A tyrosine on a strand of the target, a DUF4440 domain-containing protein, marks the binding site, with a small loop on one side and a helix bearing hydrophobic side chains on the other. The binder is a helical miniprotein of 63 residues.

Target sequence: MKLSDEEGRAVRAAMRGELRLLEPEVRASPEAVSELLDPEFTEFGASGRRYDRASILAVTSAVEEYGPGPEVTDLSGRLLAPDLVHLTYATVRDGLLFRRSSVWRRSGGAWRMYFHQGTPAGPLRPGGENPEVVPGDAA

Starting binder sequence: VPMIPPTPRQLRRIRRFADELYQVLLDWFGMSKKDAKRATRALFRKLVRRVARRNAAVGPNDD

Folding the sequences together gives this model.
Amino acid sequence: MKLSDEEGRAVRAAMRGELRLLEPEVRASPEAVSELLDPEFTEFGASGRRYDRASILAVTSAVEEYGPGPEVTDLSGRLLAPDLVHLTYATVRDGLLFRRSSVWRRSGGAWRMYFHQGTPAGPLRPGGENPEVVPGDAA
Amino acid sequence: VPMIPPTPRQLRRIRRFADELYQVLLDWFGMSKKDAKRATRALFRKLVRRVARRNAAVGPNDD
Repeated sequence: MKLSDEEGRAVRAAMRGELRLLEPEVRASPEAVSELLDPEFTEFGASGRRYDRASILAVTSAVEEYGPGPEVTDLSGRLLAPDLVHLTYATVRDGLLFRRSSVWRRSGGAWRMYFHQGTPAGPLRPGGENPEVVPGDAA
Repeated sequence: VPMIPPTPRQLRRIRRFADELYQVLLDWFGMSKKDAKRATRALFRKLVRRVARRNAAVGPNDD
């Protein structure tokens, strides 16, 4: 049974953190990014590469100016455990759709991103709609 | 005093860091390939100049 008020607060806190990480001012600030990343943070990028907290922070200041982050659609969240929120959402880059998943963990009273994965989902259909998943060749 | 170009090992290190930035910009920041290439090229040129100035001042160092 869900604790709906507790889940709501936890999910909203994680969503705020996720959206903050997309803000140009936050992306340009290694201090701000470091406060939103769990000490054990890792990511599997859409390219299949693995990143960790140190690798993200080492390169965040290398860009002098960030443009607007990608548009987020279909943002959804669930409280999986008292200190764990799972978020899913979609973004588009260069006409390609990416489905994204993150896990946020609470420690010391603050929610931080513990894990993120981007999965390529193919070209965006004309009109901006998400492509459907098609089972196997024979289906 | 003339700048001293990076050594091959220094160039490999700079290339590796620039390649890492490019991938982070695509994967983590969701930046377009065009913008990520532009930012990465700018970083690469900046690091080459920085290393060349250091080489001229204190001599090449492959560490």

All structures and binding effects described here are computed, and only experiments could confirm them.

## Design 1: Trp28→Phe

Q: What does Trp28→Phe, a smaller aromatic in the binder's first helix, do?

A: The predicted effect is positive, and the edit is carried forward. Phenylalanine keeps the tryptophan's contacts with target Phe41, Glu43 and Ile56 but gives up Leu21, Leu37 and Met113. Binder Glu20 also loses its salt bridge to target Arg49, while binder Leu25 gains target Tyr66. The smaller ring may sit more comfortably in this largely hydrophobic pocket.

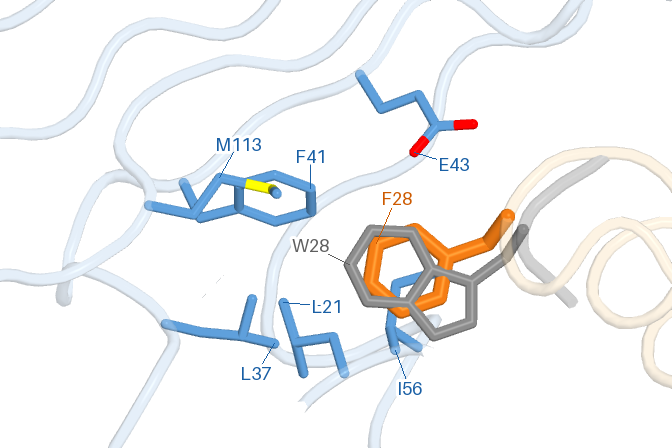
Trp28→Phe, with the old side chain gray, the new one orange and target residues, including Phe41, Glu43 and Ile56, blue. These views use one predicted model apiece and draw its polar contacts as dashes; the discussion ignores those that don't recur across predictions.

## Design 2: Glu20→Leu

Q: How does removing a charge with Glu20→Leu play out?

A: The modelled interface holds level, so the edit is not kept. Glutamate touches target Val59, and leucine adds Tyr51 and Ser55. The wider contact brings no evident benefit.

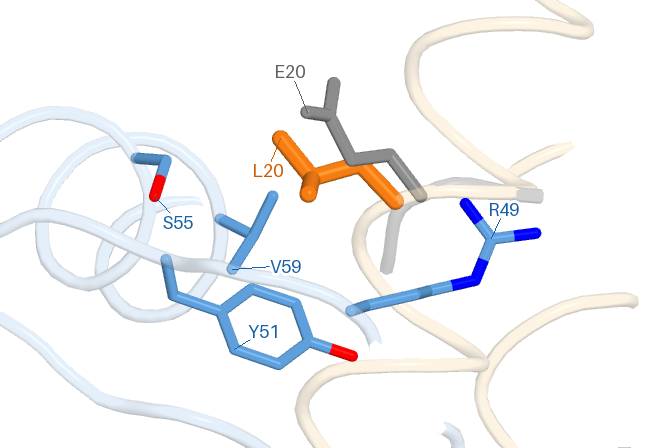
Glu20→Leu beside target Arg49, Tyr51, Ser55 and Val59.

## Design 3: Asp27→Ser

Q: What follows from Asp27→Ser, late in the first helix?

A: The modelled interface deteriorates sharply. Aspartate hydrogen-bonds to the target's loop backbone at Ala46 and Ser47, and to the side chains of Ser47 and Tyr51. Serine trades this network for a bond to target Glu43. A short hydroxyl probably cannot replace a carboxylate that accepts bonds from several directions.

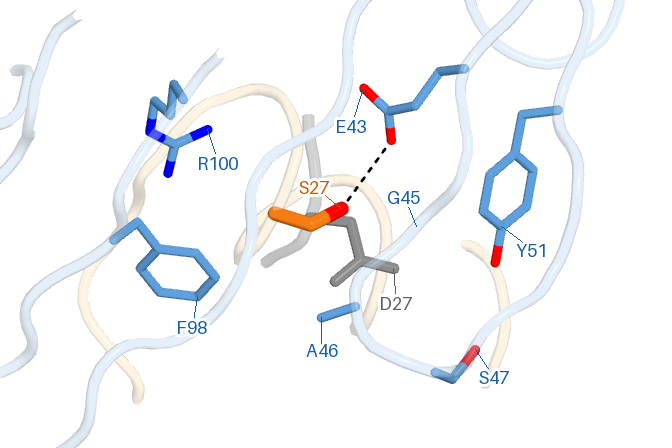
Asp27→Ser among target Glu43, Gly45, Ala46, Ser47 and Tyr51.

## Design 4: Phe29→Asp/Gly30→Phe

Q: What happens when Phe29→Asp/Gly30→Phe moves a ring from the helix end into the following loop?

A: The predicted effect is negative. Where glycine made little contact, Phe30 takes over the old ring's partners, target Arg27, Thr60 and Tyr66, while Asp29 forms a salt bridge with target Arg93. However, the binder shifts, and its Gln23 loses a backbone hydrogen bond to target Tyr51. Neither edit can be blamed alone.

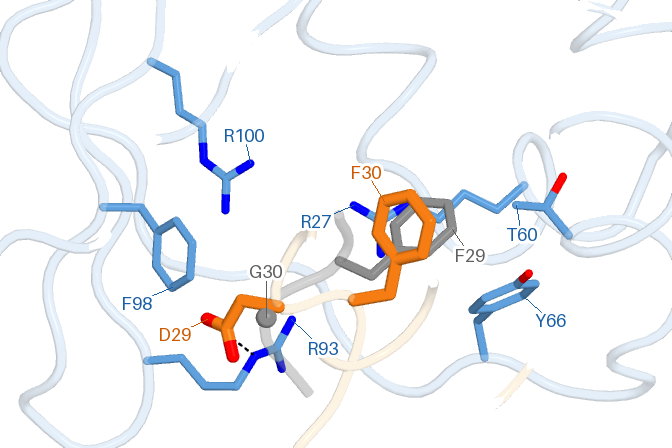
Phe29→Asp/Gly30→Phe near target Arg27, Tyr66 and Arg93, with the old binder laid onto the new pose.

## Design 5: Val24→Ala

Q: Does trimming a first-helix side chain with Val24→Ala matter?

A: The predicted effect is neutral, and valine stays. Alanine retains target Tyr51 but loses Ile56 and Val59. Binder Leu25 and Phe29 now reach target Val59, which may compensate.

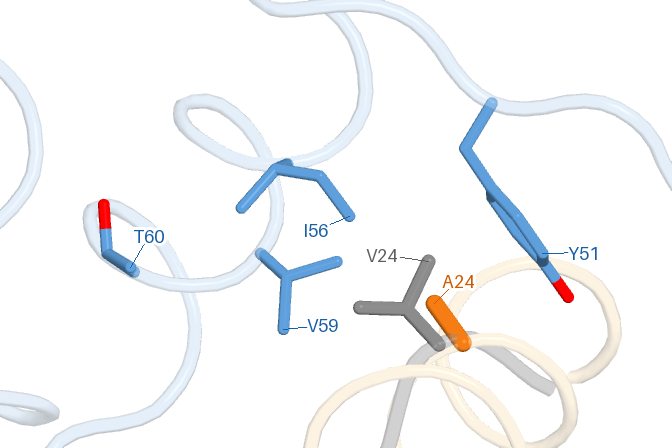
Val24→Ala facing target Tyr51, Ile56, Val59 and Thr60.

## Design 6: Ser32→Arg/Leu43→Ala

Q: How does the binder fare with Ser32→Arg/Leu43→Ala, in its loop and second helix?

A: The modelled interface improves, and both edits join the best design so far. Binder residue 32 only grazes target Arg93 and Asp94 before and after, and residue 43 stays against target Ala62, so these contacts do not explain the gain. Elsewhere, binder Leu25 picks up target Val59 and Val63, and binder Phe28 reaches target Met113, though other contacts lapse. Neither edit can be credited separately.

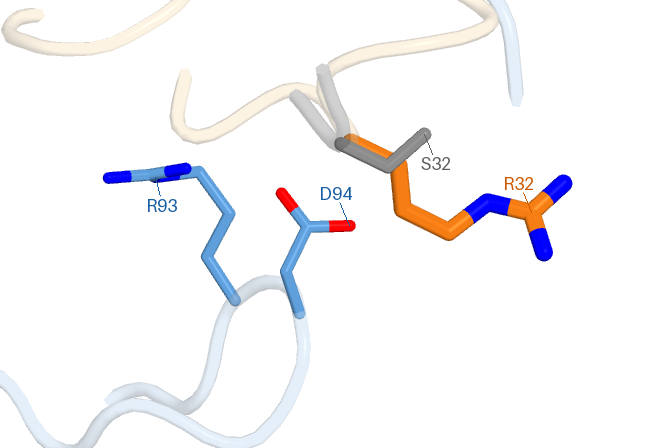
Ser32→Arg near target Arg93 and Asp94.

## Design 7: Phe28→Met

Q: What comes of exchanging a ring for a flexible chain with Phe28→Met?

A: The predicted effect is negative. Methionine still meets target Phe41, Glu43 and Ile56, but misses Met113. A rigid, flat ring probably fills this pocket better and gives up less freedom on entering it.

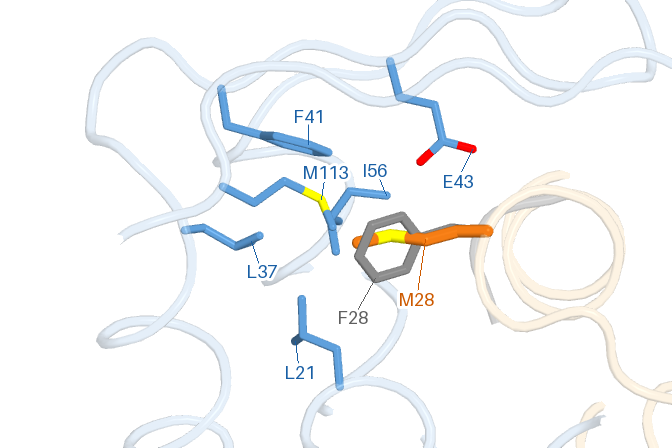
Phe28→Met among target Phe41, Glu43, Ile56 and Met113.

## Design 8: Leu25→Trp

Q: How does the interface respond to the added bulk of Leu25→Trp in the first helix?

A: It deteriorates in the model. Leucine lies against target Val59, Val63 and Tyr66, whereas tryptophan loses Val59. Binder Phe29 also loses its backbone hydrogen bond to target Arg27, suggesting that the large indole disturbs its neighbours.

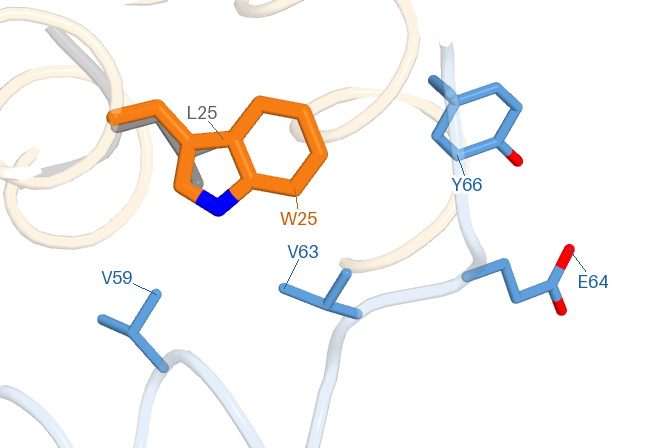
Leu25→Trp beside target Val59, Val63, Glu64 and Tyr66.

## Design 9: Phe29→Gln

Q: What does a polar side chain, Phe29→Gln, do at the end of the first helix?

A: Its predicted effect is negative. Glutamine keeps the ring's contacts with target Arg27 and Tyr66 and adds a hydrogen bond to Arg27, but no longer reaches Ile56. The new bond apparently does not repay the lost hydrophobic contact.

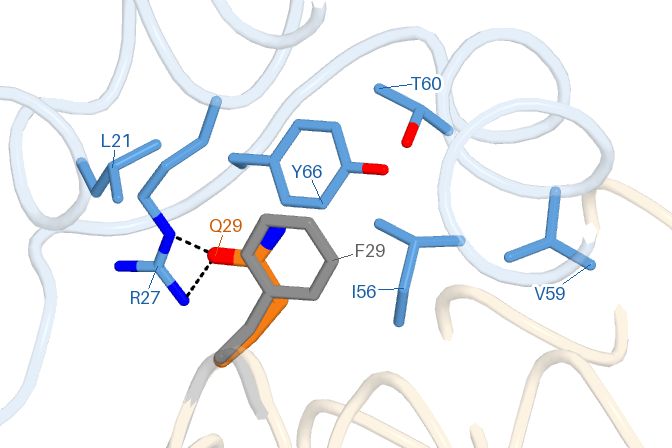
Phe29→Gln with target Arg27, Ile56, Thr60 and Tyr66.

## Design 10: Val24→Tyr/Lys46→Tyr

Q: What results from a tyrosine in each helix, Val24→Tyr/Lys46→Tyr?

A: The predicted effect is strongly negative. Tyr24 keeps valine's partners, target Tyr51 and Val59, and adds Ile56 and a backbone hydrogen bond to Tyr51. Tyr46 loses lysine's salt bridge to target Glu64 and finds no lasting partner. Crowding at binder position 24, the lost charge pair or both could be responsible.

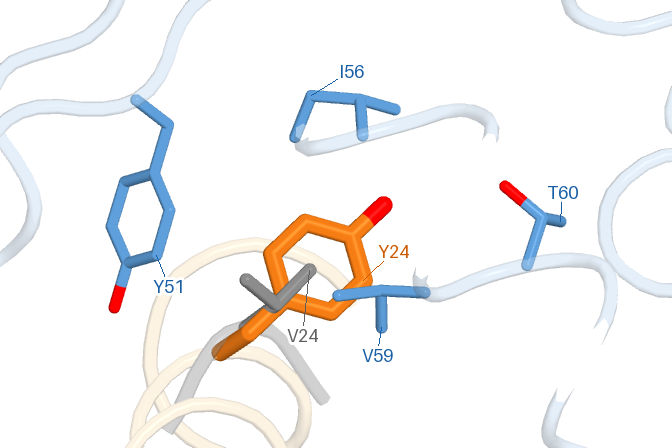
Val24→Tyr against target Tyr51, Ile56, Val59 and Thr60.

## Design 11: Gln23→Phe

Q: Does Gln23→Phe, facing a target strand, make a difference?

A: The modelled interface is about as good as before, and glutamine is retained. Both side chains rest on target Arg49. Phenylalanine adds contact with target Ser47 and a backbone hydrogen bond to Tyr51, without a clear return.

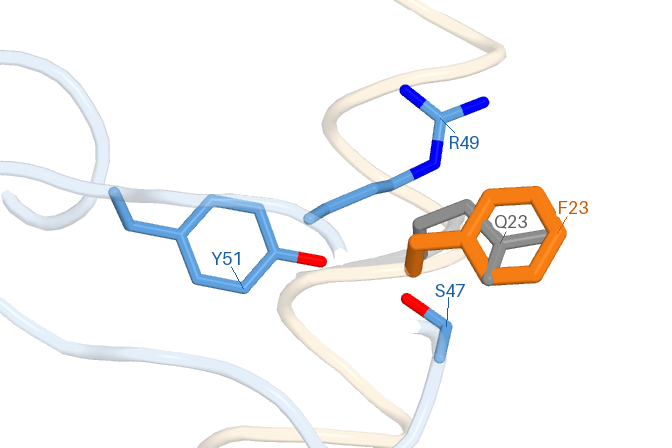
Gln23→Phe beside target Ser47, Arg49 and Tyr51.

## Design 12: Phe28→His

Q: How does the pocket take to a polar ring, Phe28→His?

A: The modelled interface deteriorates. Histidine hydrogen-bonds to target Glu43 and still touches Ile56, but loses Phe41 and Met113. Taken with tryptophan and methionine, this suggests a preference for a nonpolar ring of moderate size.

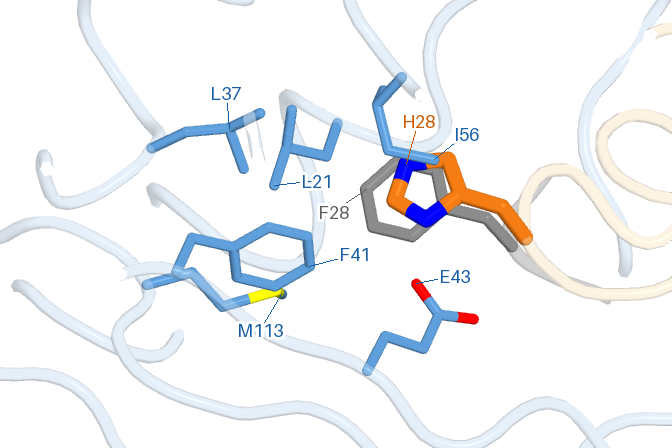
Phe28→His among target Phe41, Glu43, Ile56 and Met113.

## Design 13: Leu25→Ile/Phe29→Glu

Q: What is the effect of Leu25→Ile/Phe29→Glu, a helical turn apart?

A: It is predicted to be strongly negative. Leu25 and Phe29 had covered target Arg27, Ile56, Val59, Val63 and Tyr66, but the edited binder cannot be placed reliably, so its contacts are unknown. A charge on this mostly hydrophobic surface may be costly, as may isoleucine's branching near the helix backbone.

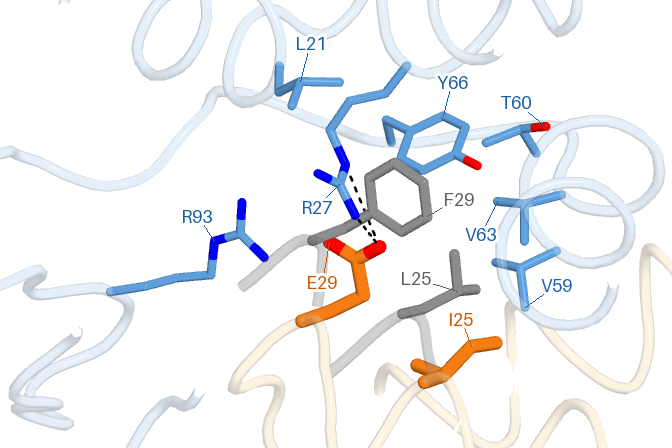
Leu25→Ile/Phe29→Glu with target Arg27, Val59, Val63 and Tyr66.

## Design 14: Leu21→Val

Q: What does shortening a first-helix side chain with Leu21→Val do?

A: The predicted effect is positive, making this the best design so far. Valine keeps target Val59 and lets go of Val63, while binder Val24 regains target Ile56. The shorter side chain may let the helix settle more snugly.

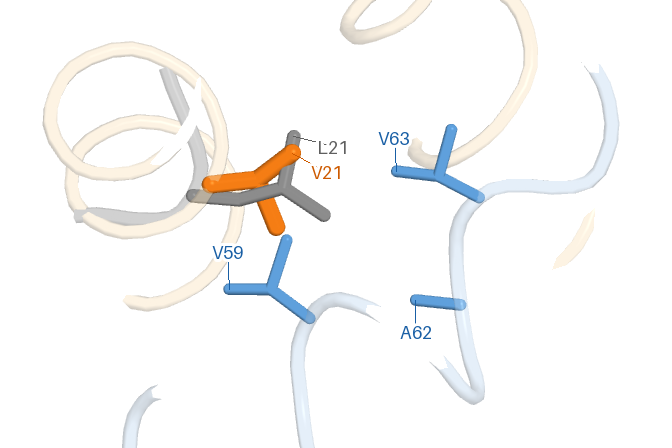
Leu21→Val near target Val59, Ala62 and Val63.

## Design 15: Phe17→Trp

Q: How does a larger aromatic, Phe17→Trp, fare earlier in the same helix?

A: The modelled interface deteriorates. Phenylalanine lies across Ala58 and Ala62 on the target's helix, whereas tryptophan touches only Ala62. The shallow surface formed by these alanines seems to suit the smaller ring.

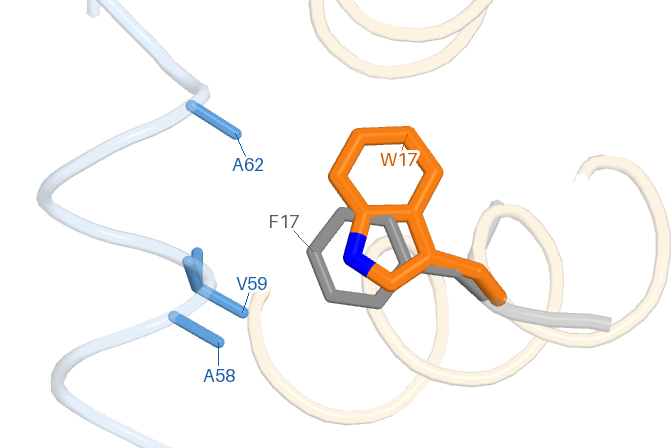
Phe17→Trp over target Ala58, Val59 and Ala62.

## Design 16: Val24→Ala

Q: What does Val24→Ala do now that the binder carries Val21, Arg32 and Ala43?

A: Again the predicted effect is neutral, and the edit is set aside. Alanine holds target Tyr51 and Val59 but loses Ile56, so valine's extra reach appears dispensable.

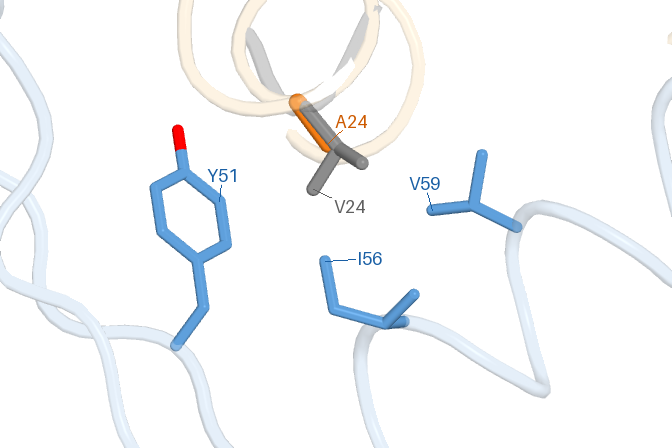
Val24→Ala beside target Tyr51, Ile56 and Val59.

## Design 17: Phe17→Trp/Val21→Arg

Q: What happens with Phe17→Trp/Val21→Arg, both facing the target's helix?

A: The modelled interface deteriorates greatly. Trp17 again loses target Ala58, Arg21 takes valine's place against target Val59, and binder Glu20 loses a hydrogen bond to target Ser55. Tryptophan alone costs less, so arginine probably adds to the damage by bringing a charge to a hydrophobic spot.

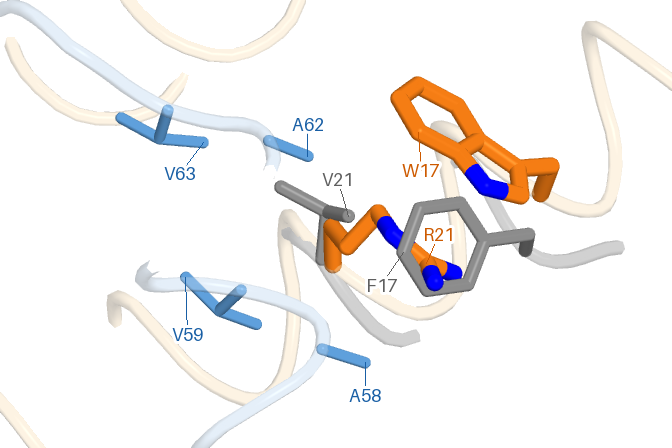
Phe17→Trp/Val21→Arg facing target Ala58, Val59, Ala62 and Val63.

## Design 18: Phe17→Lys

Q: What comes of replacing a ring with a charged chain in Phe17→Lys?

A: The predicted effect is negative. Lysine leaves target Ala58 and Ala62 and makes no consistent contact of its own. Those alanines offer no opposite charge, so it probably favors the solvent.

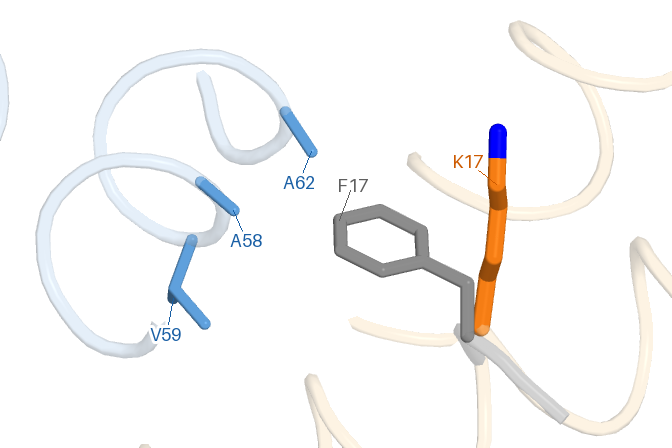
Phe17→Lys near target Ala58, Val59 and Ala62.

## The best design overall

Design 14 is the best of the series. It carries Leu21→Val/Trp28→Phe/Ser32→Arg/Leu43→Ala, and its confidently modelled interface improves greatly on that of the starting binder.

Final binder sequence: VPMIPPTPRQLRRIRRFADEVYQVLLDFFGMRKKDAKRATRAAFRKLVRRVARRNAAVGPNDD

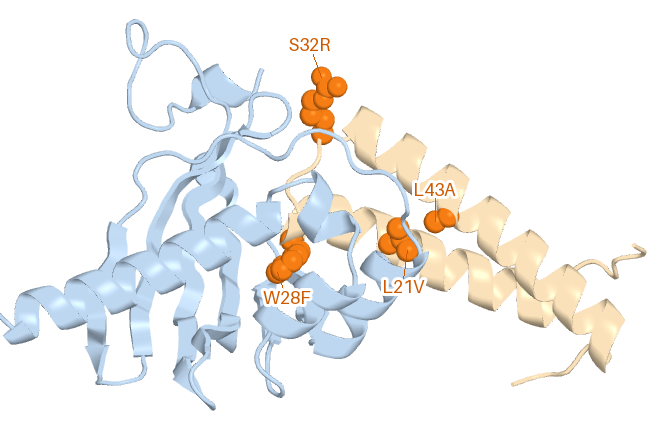
The whole final complex, with the target pale blue, the binder pale orange and the side chains that differ from the start as orange spheres.

## What this target wants from a binder

The predictions favor a helix that combines a polar anchor with a closely fitted hydrophobic face. The anchor is binder Asp27, whose carboxylate hydrogen-bonds to target Ser47 and Tyr51. Next to it, phenylalanine is preferred at binder position 28, in the pocket of target Phe41, Glu43, Ile56 and Met113, and at position 29, against target Arg27, Ile56 and Tyr66. Binder Leu25, a compact Val21 and Phe17 continue the face over target Ala58, Val59, Ala62 and Val63.

Other binder positions are more forgiving: 20 accepts glutamate or leucine, 23 glutamine or phenylalanine, and 24 valine or alanine. Arg32 and Ala43 are favored as a pair, and tyrosines at 24 and 46 are disfavored as a pair. The predictions argue against replacing Asp27 with serine, against tryptophan at 17, 25 or 28, and against polar or charged side chains on the hydrophobic face, even where they form a new hydrogen bond.